Side-chain substitutions in a minibinder against a DUF669 domain-containing protein

A tryptophan projects from a helix of the target, a DUF669 domain-containing protein, and its broad aromatic ring stands out in a site made largely of polar and charged residues. The binder is a helical miniprotein of 74 residues. Every structure and binding outcome described here comes from computation rather than measurement.

Target sequence: MFTVDHSKGDSFEPIKPGEYEATVMHFEEKTAASGNKRLVVDYEIRSDVEQPCQGQKILYDNFTVTENAMWRFHQASKAAGFPNGMKFKDHIEWANAFLNKPVRLVVGEREHNGKKYPEVKAFKPSEESAPNADPVNISDDDVPF

Starting binder sequence: MSKYEKYYLEFSDFVEERGYDFEEFKKNASEETFERLMREAVDYYGANISEEEKEEMRRYFRMIVEEILRERRQ

The predicted pose of the binder on its target:
Amino acid sequence: MFTVDHSKGDSFEPIKPGEYEATVMHFEEKTAASGNKRLVVDYEIRSDVEQPCQGQKILYDNFTVTENAMWRFHQASKAAGFPNGMKFKDHIEWANAFLNKPVRLVVGEREHNGKKYPEVKAFKPSEESAPNADPVNISDDDVPF
Amino acid sequence: MSKYEKYYLEFSDFVEERGYDFEEFKKNASEETFERLMREAVDYYGANISEEEKEEMRRYFRMIVEEILRERRQ
């Protein structure tokens, strides 16, 4: 005998502070009242990596397009594997290149109206390969001569 | 643009980034929330600048918040 309880079928797991392997899944440009631009980026915690919160989203990560906030673009670029010296004509071109990249997120918490939300504090290079093989992953060691 | 105006726009942008409407925030936010957002804004914008520049940023953010609170009391 059992009583049906829909909440016991849910597999929610709060996203606690920690490091997560994620994929960049979406971006949107917004313009602040000041006229400054920002990118709002969403991530998905990868289901192909053994970790908590697989498949969950981390939403509303902001990249402000101003001089004082450019450090974040540089950190995320390194994490996404963009070569040093790579050039982008603007932040939209950068964001399109950032889409679908695996990155390792350092996640903390932020507060809004008394509620706590996950916040991306920093970026690290992914420690986990993407699910499919890189078409150019043949190394010199694998080449016969 | 003056340094005050520059830091004012940075603070207002940061408040919007944190999900607040800045005009409502100016009218209604607690002093604790102002203090928290000032610290967070310095951490965000000041991550890659000198400690002297961070101290300048803190002073301007403090000045801005004090003026907002003064205007609220009118």
């Amino acid at each position: 005998m059992f009583t049906v309880d829909h909440s016991k079928g849910d597999s929610f797991e709060p996203i606690k502070p920690g490091e997560y392997e994620a994929t960049v899944m979406h971006f949107e440009e917004k313009t602040a009242a000041s006229g400054n631009k920002r990118l709002v980026v969403d991530y998905e915690i990868r289901s192909d990596v053994e970790q908590p919160c697989q498949g969950q989203k981390i939403l509303y990560d902001n990249f402000t397009v101003t001089e004082n906030a450019m450090w974040r673009f540089h950190q995320a670029s390194k994490a996404a594997g963009f070569p040093n010296g790579m050039k982008f004509k603007d932040h939209i071109e950068w964001a399109n290149a950032f889409l679908n990249k695996p990155v390792r997120l350092v996640v903390g918490e932020r507060e809004h109206n008394g509620k706590k939300y996950p916040e991306v504090k920093a970026f690290k290079p992914s420690e986990e390969s993407a699910p499919n093989a890189d078409p150019v992953n043949i190394s010199d060691d694998d080449v016969p001569f | 643009m003056s340094k005050y105006e520059k830091y004012y726009l940075e603070f207002s942008d940061f408040v919007e980034e944190r999900g607040y409407d800045f005009e409502e925030f100016k009218k209604n936010a607690s002093e604790e929330t102002f203090e928290r957002l000032m610290r967070e804004a310095v951490d965000y914008y000041g991550a890659n600048i000198s400690e002297e520049e961070k101290e300048e940023m803190r002073r301007y953010f403090r000045m801005i918040v004090e003026e907002i609170l003064r205007e609220r009391r009118q």

That tryptophan is W71, and the site extends from its helix across neighbouring strands and loops. All substitutions are made in the binder. Each variant is built from the baseline, meaning the best design so far, and is compared with it.

1. K6Y yields a binder predicted to grip the target much less firmly than the baseline. Binder K6, in helix 1, only grazes target N68, yet with tyrosine the model cannot place the binder reliably. The ring may be hard to accommodate, but so faint an original contact does little to explain the loss.

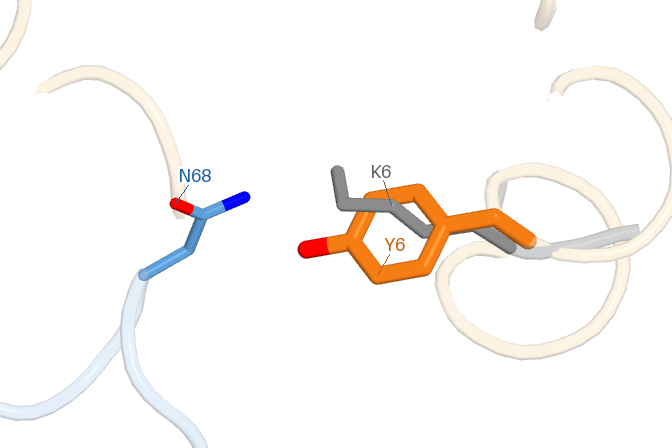
K6Y laid onto the earlier design's pose near target N68, with the old side chain gray, the new one orange and the target residue blue. Throughout, dashed lines are the polar contacts of just the one model drawn; the text goes by what most predictions agree on, which may be fewer bonds.

2. The computed consequence of E17L for complex formation is a large loss. In helix 1, binder E17 rests against target R38 and N62, hydrogen-bonds to T64, and bonds to N62 through its own backbone. The leucine variant has no dependable bound structure. Leucine cannot make the side-chain hydrogen bond, and its branched shape may fit too poorly to compensate.

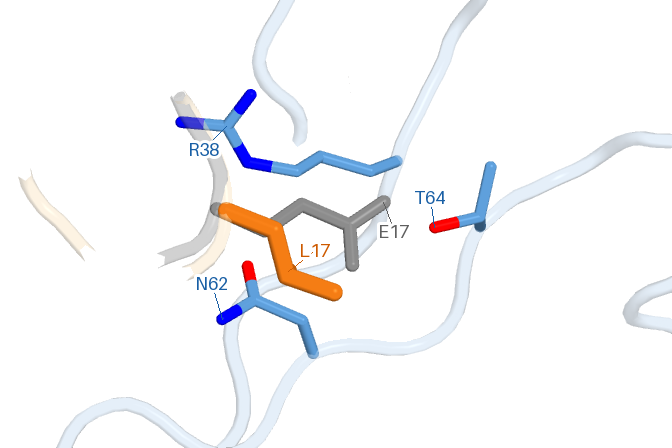
E17L laid onto the earlier design's pose, with target R38, N62 and T64.

3. The R18Y variant is expected to associate far less readily than the baseline. Binder R18, also in helix 1, forms a salt bridge with target E119 while lying near the like-charged R110. Tyrosine would relieve that repulsion, but the modelled complex becomes uncertain, suggesting that the salt bridge is worth more than the repulsion costs.

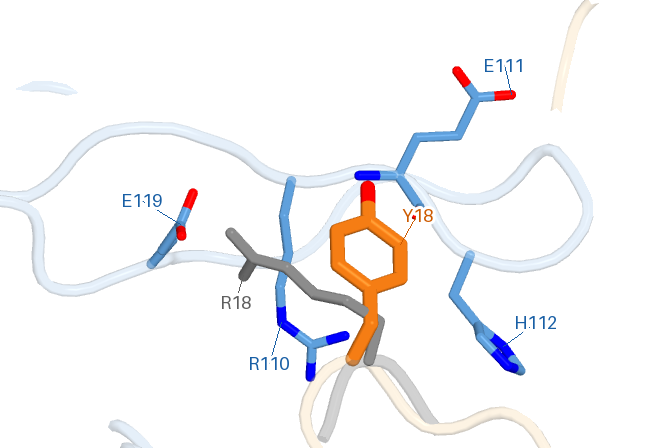
R18Y laid onto the earlier design's pose, with target R110, E111, H112 and E119.

4. From what the model says, K6R likely diminishes binding. Arginine keeps the charge of the lysine that brushes target N68, but no trustworthy pose emerges. The penalty is milder than with tyrosine, so charge may count for something here, though it is apparently not enough.

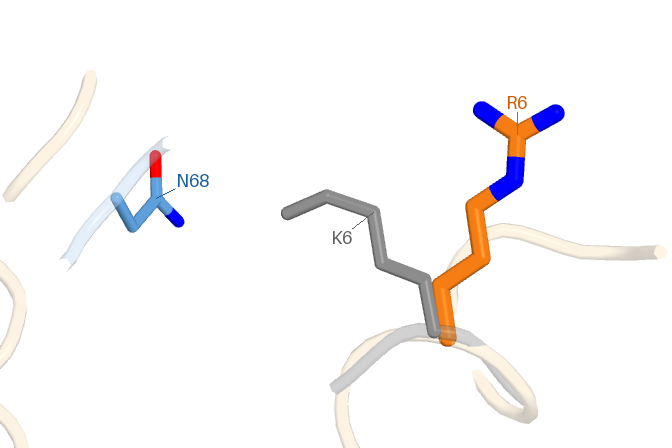
K6R laid onto the earlier design's pose beside target N68.

5. Consider D13Q, which worsens predicted binding. From helix 1, binder D13 hydrogen-bonds to target S34 and N36, whereas the glutamine variant cannot be positioned with confidence. Glutamine is longer and uncharged, and these polar partners probably prefer the reach and charge of a short carboxylate.

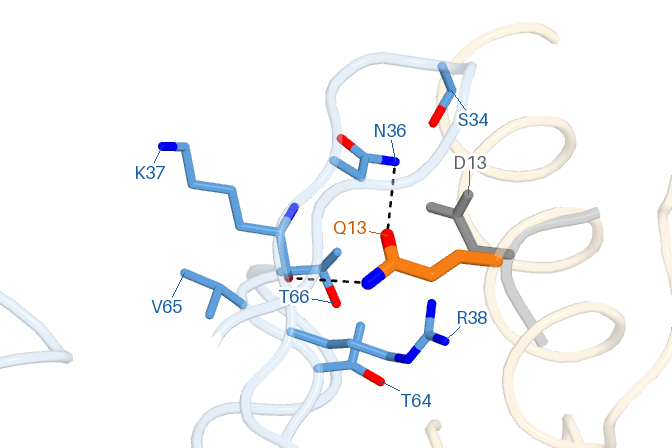
D13Q with nearby target residues, including S34, N36, R38 and T64.

6. When introduced into this binder, A47V improves modelled binding, and the variant becomes the baseline. Binder position 47 lies in a loop and touches target W71 as either alanine or valine. Since the partner is unchanged, the likely benefit is that valine's extra methyl groups cover more of the hydrophobic ring.

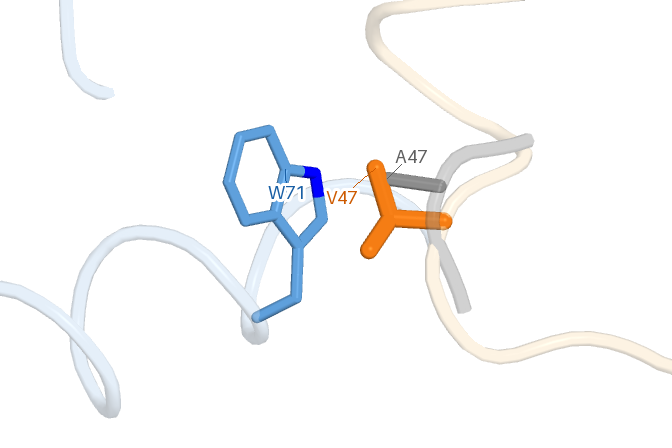
A47V beside target W71.

7. E17M gives a binder computed to hold the target much more firmly, and it is carried forward. The glutamate's hydrogen bonds to target N62 and T64 give way to methionine packing across R38, N62 and T64, while binder N48 loses contact with target W71. Given how leucine fared, hydrophobicity alone cannot be the reason. Methionine's flexible, unbranched chain plausibly follows a surface that leucine cannot.

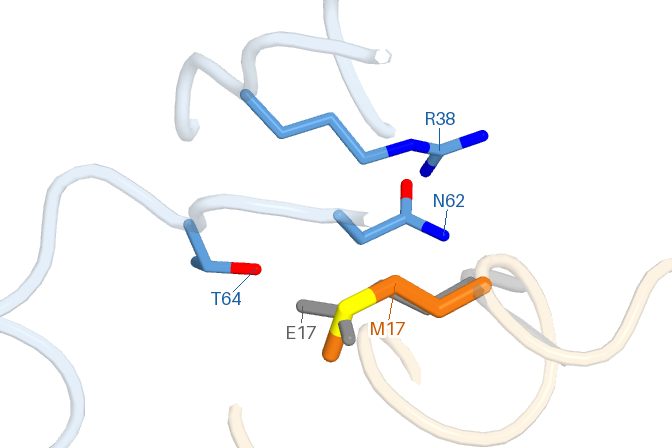
E17M with target R38, N62 and T64.

8. For E10L, the predicted effect on complex formation is negligible, so the baseline stays. Binder E10, in helix 1, both touches and hydrogen-bonds to target N68. Leucine keeps only the packing, and binder M17 loses contact with target T64. Perhaps the easier burial of an uncharged side chain offsets those losses.

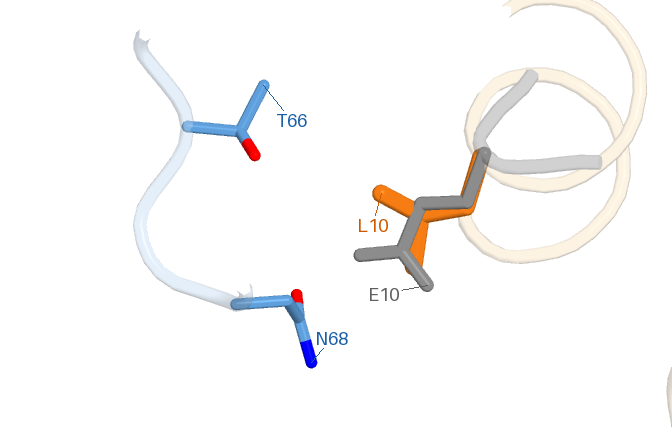
E10L with target T66 and N68.

9. In the model, the E16W variant associates much less readily than the baseline. Binder E16, in helix 1, lies against target A32 and hydrogen-bonds to the backbone of A33. With tryptophan, the binder's placement is unresolved. A bulky indole lacks the carboxylate's hydrogen-bond acceptors and may also crowd this part of the target.

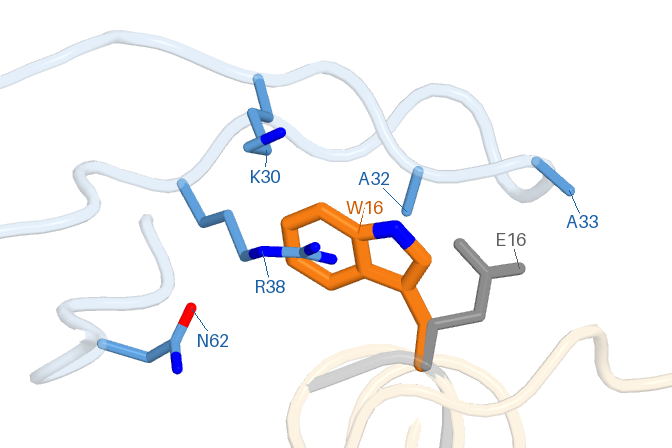
E16W laid onto the earlier design's pose, with target K30, A32, A33, R38 and N62.

10. Judging by the prediction, R36K likely weakens binding. Binder R36, in helix 3, packs against target E111 and forms a salt bridge with it. Lysine still touches E111 and hydrogen-bonds to its backbone, but the bridge disappears, as does the contact of binder M17 with target T64. Arginine's reach and broad charged tip seem to matter beyond charge itself.

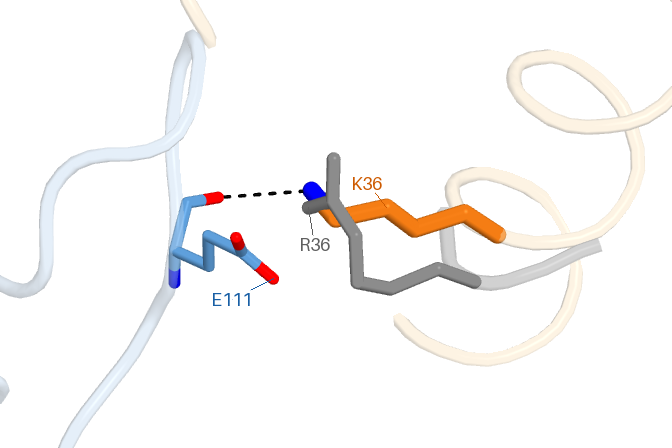
R36K beside target E111.

11. Take E10W, which sharply worsens computed binding. Tryptophan stays against target N68 without the glutamate's hydrogen bond, and binder M17 comes away from target R38 and T64. Leucine gave up the same bond at no clear cost, so the likelier problem is that the large ring disturbs packing further along the helix.

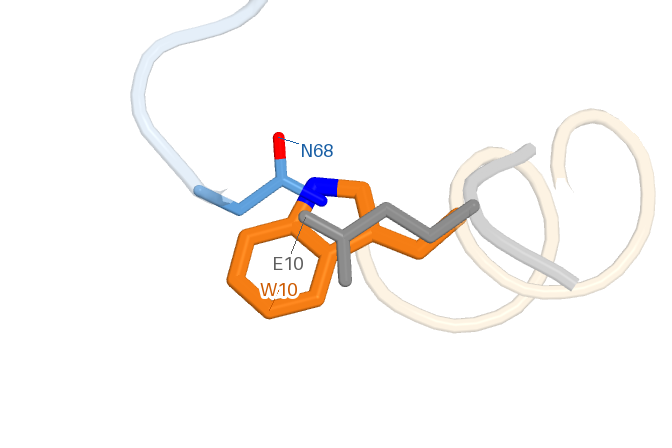
E10W beside target N68.

12. Placed in this binder, L9N improves predicted binding and joins the baseline. Both leucine and asparagine sit against target S34 from helix 1, and binder E16 now gains a salt bridge with target R38. A polar amide may suit the serine's surroundings better, or the benefit may come indirectly through that bridge.

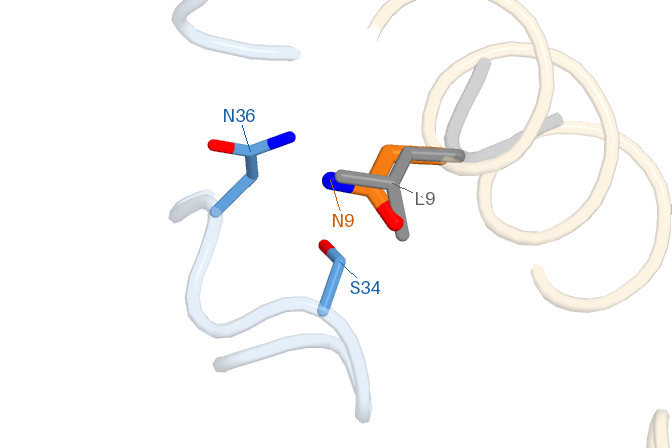
L9N with target S34 and N36.

13. V47I produces a binder expected to grip the target far less firmly than the baseline. Isoleucine meets target W71 as valine does, so the contacts leave the drop unexplained. With valine ahead of both alanine and isoleucine, a narrow size preference in this loop is a reasonable guess.

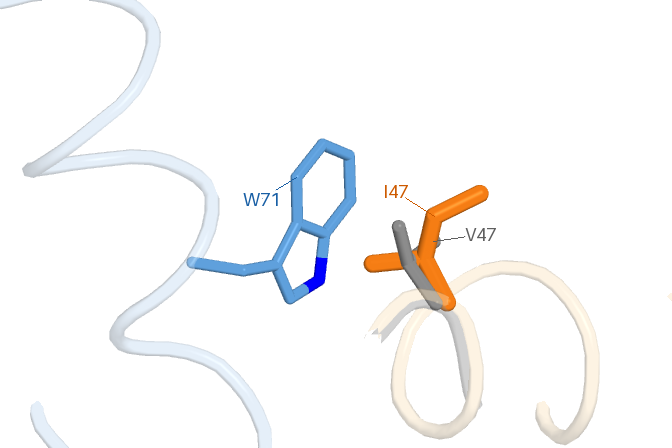
V47I beside target W71.

14. The modelled result of Y20T is a loss in complex formation. Binder Y20, in the loop after helix 1, leans on target H112, which threonine scarcely reaches. The shorter side chain presumably cannot replace the broad surface that an aromatic ring offers the histidine.

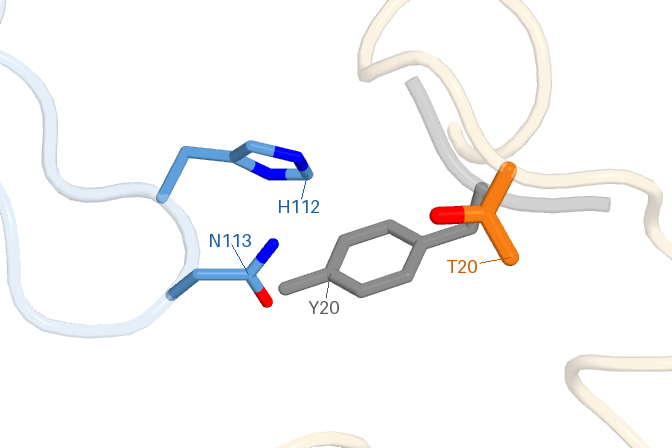
Y20T with target H112 and N113.

15. The E16F variant is predicted to associate far less readily. In this baseline, binder E16 has a salt bridge with target R38 as well as its contacts with A32 and the A33 backbone. Phenylalanine can supply neither charge nor a side-chain hydrogen bond, and no reliable complex is found. As with tryptophan, an aromatic ring seems ill suited to this polar role.

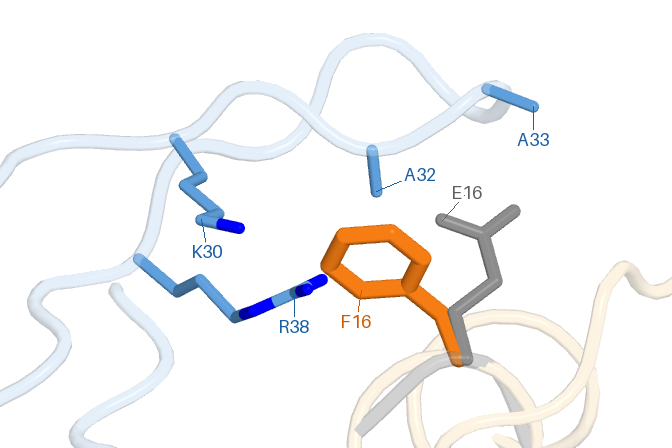
E16F laid onto the earlier design's pose, with target K30, A32, A33 and R38.

16. According to the model, Y45L likely reduces binding greatly. Binder Y45, in helix 3, covers target N68 and A69, while leucine reaches only N68. Binder E16 also loses its bridge to target R38, and binder M17 its contact with target T64. The tyrosine may therefore help to seat the whole binder, including helix 1.

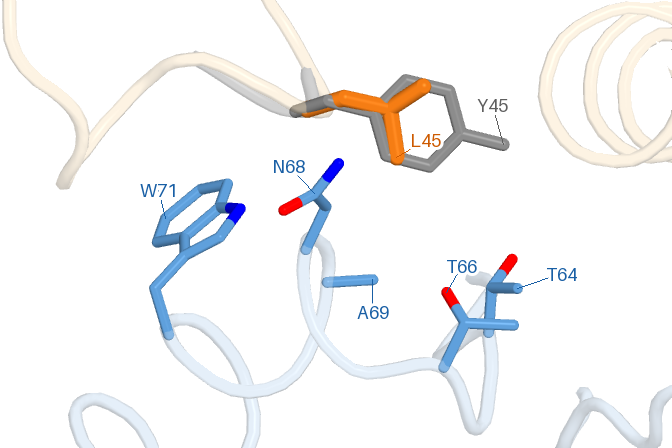
Y45L with target T64, T66, N68, A69 and W71.

17. Consider E10Y, which improves computed binding and is kept in the baseline. Tyrosine preserves the packing and hydrogen bonding with target N68, adds a bond to that residue's backbone, and extends onto target T66. It appears to combine a ring that fits with hydrogen bonding that neither leucine nor tryptophan provided here.

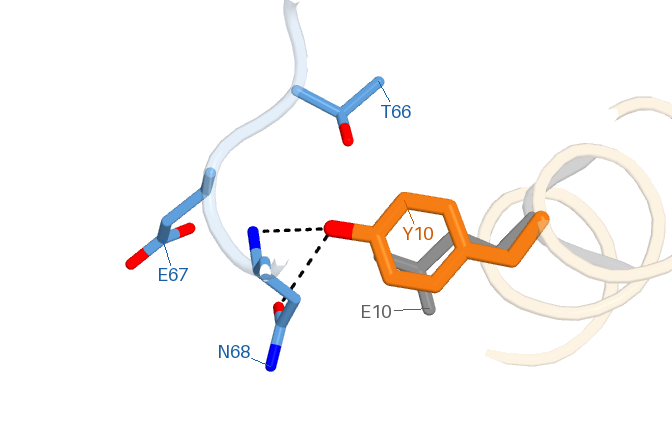
E10Y with target T66, E67 and N68.

18. Introduced into this baseline, E16Q impairs predicted binding. Glutamate contacts target A32, bonds to the A33 backbone and pairs with R38, whereas glutamine merely skims R38. Because the side chains are almost the same size, the comparison points to the negative charge as what holds this residue in place.

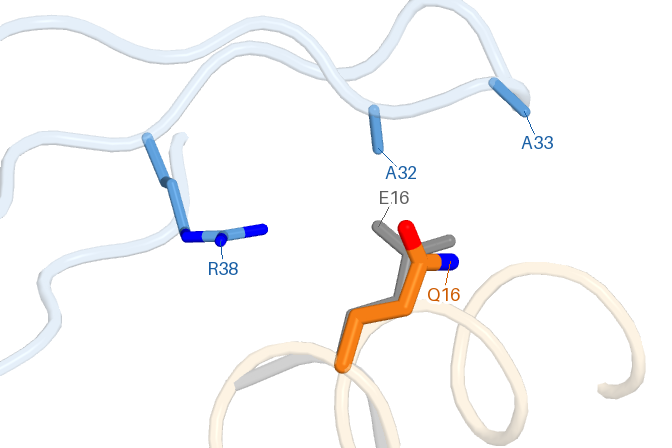
E16Q with target A32, A33 and R38.

The best design overall carries L9N, E10Y, E17M and A47V. It is predicted to bind far better than the starting design, and its interface is modelled with confidence.

Final binder sequence: MSKYEKYYNYFSDFVEMRGYDFEEFKKNASEETFERLMREAVDYYGVNISEEEKEEMRRYFRMIVEEILRERRQ

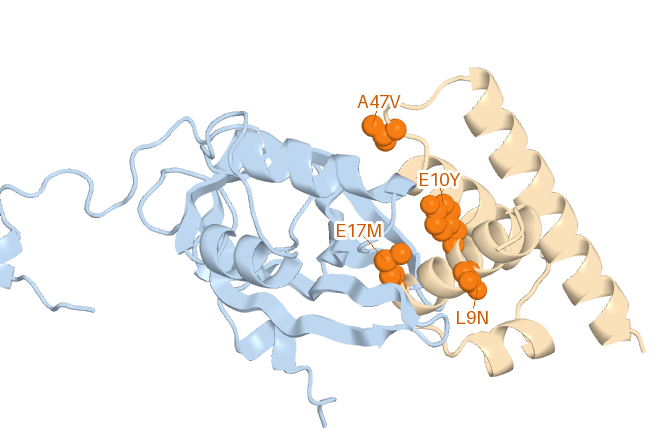
The whole final complex, with the target pale blue, the binder pale orange and the side chains that differ from the start shown as orange spheres.

Along binder helix 1, the predictions favor a mixture of polar contacts and well-fitted packing. Asparagine at position 9 sits by target S34, and aspartate at 13 bonds to target S34 and N36. Tyrosine at 10 offers a ring to target T66 and N68 and hydrogen bonds to the latter, while flexible methionine at 17 spans target R38, N62 and T64. The favored charges are glutamate at 16 for target R38, arginine at 18 for target E119 and, from helix 3, arginine at 36 for target E111.

Around the target's helix, the predictions favor tyrosine at binder position 45 over target N68 and A69, and compact, hydrophobic valine at 47 against target W71. Binder Y44 packs against target T64, A69 and R72 and bonds to the backbone of N62 and T64, and binder E53 bonds to target N68, though neither position was varied. Elsewhere, the ring of binder Y20 is worth keeping against target H112, and lysine remains the preferred residue of those tried at binder position 6.

The changes to avoid, on these predictions, are removing the charge at binder position 16 or 18, shrinking the tyrosine at 20 or 45, and adding bulk at 6 or 13. Chemical resemblance is also a poor guide against this target: tryptophan at 10, leucine at 17, lysine at 36 and isoleucine at 47 each look like the favored residue, yet each is predicted to bind less well.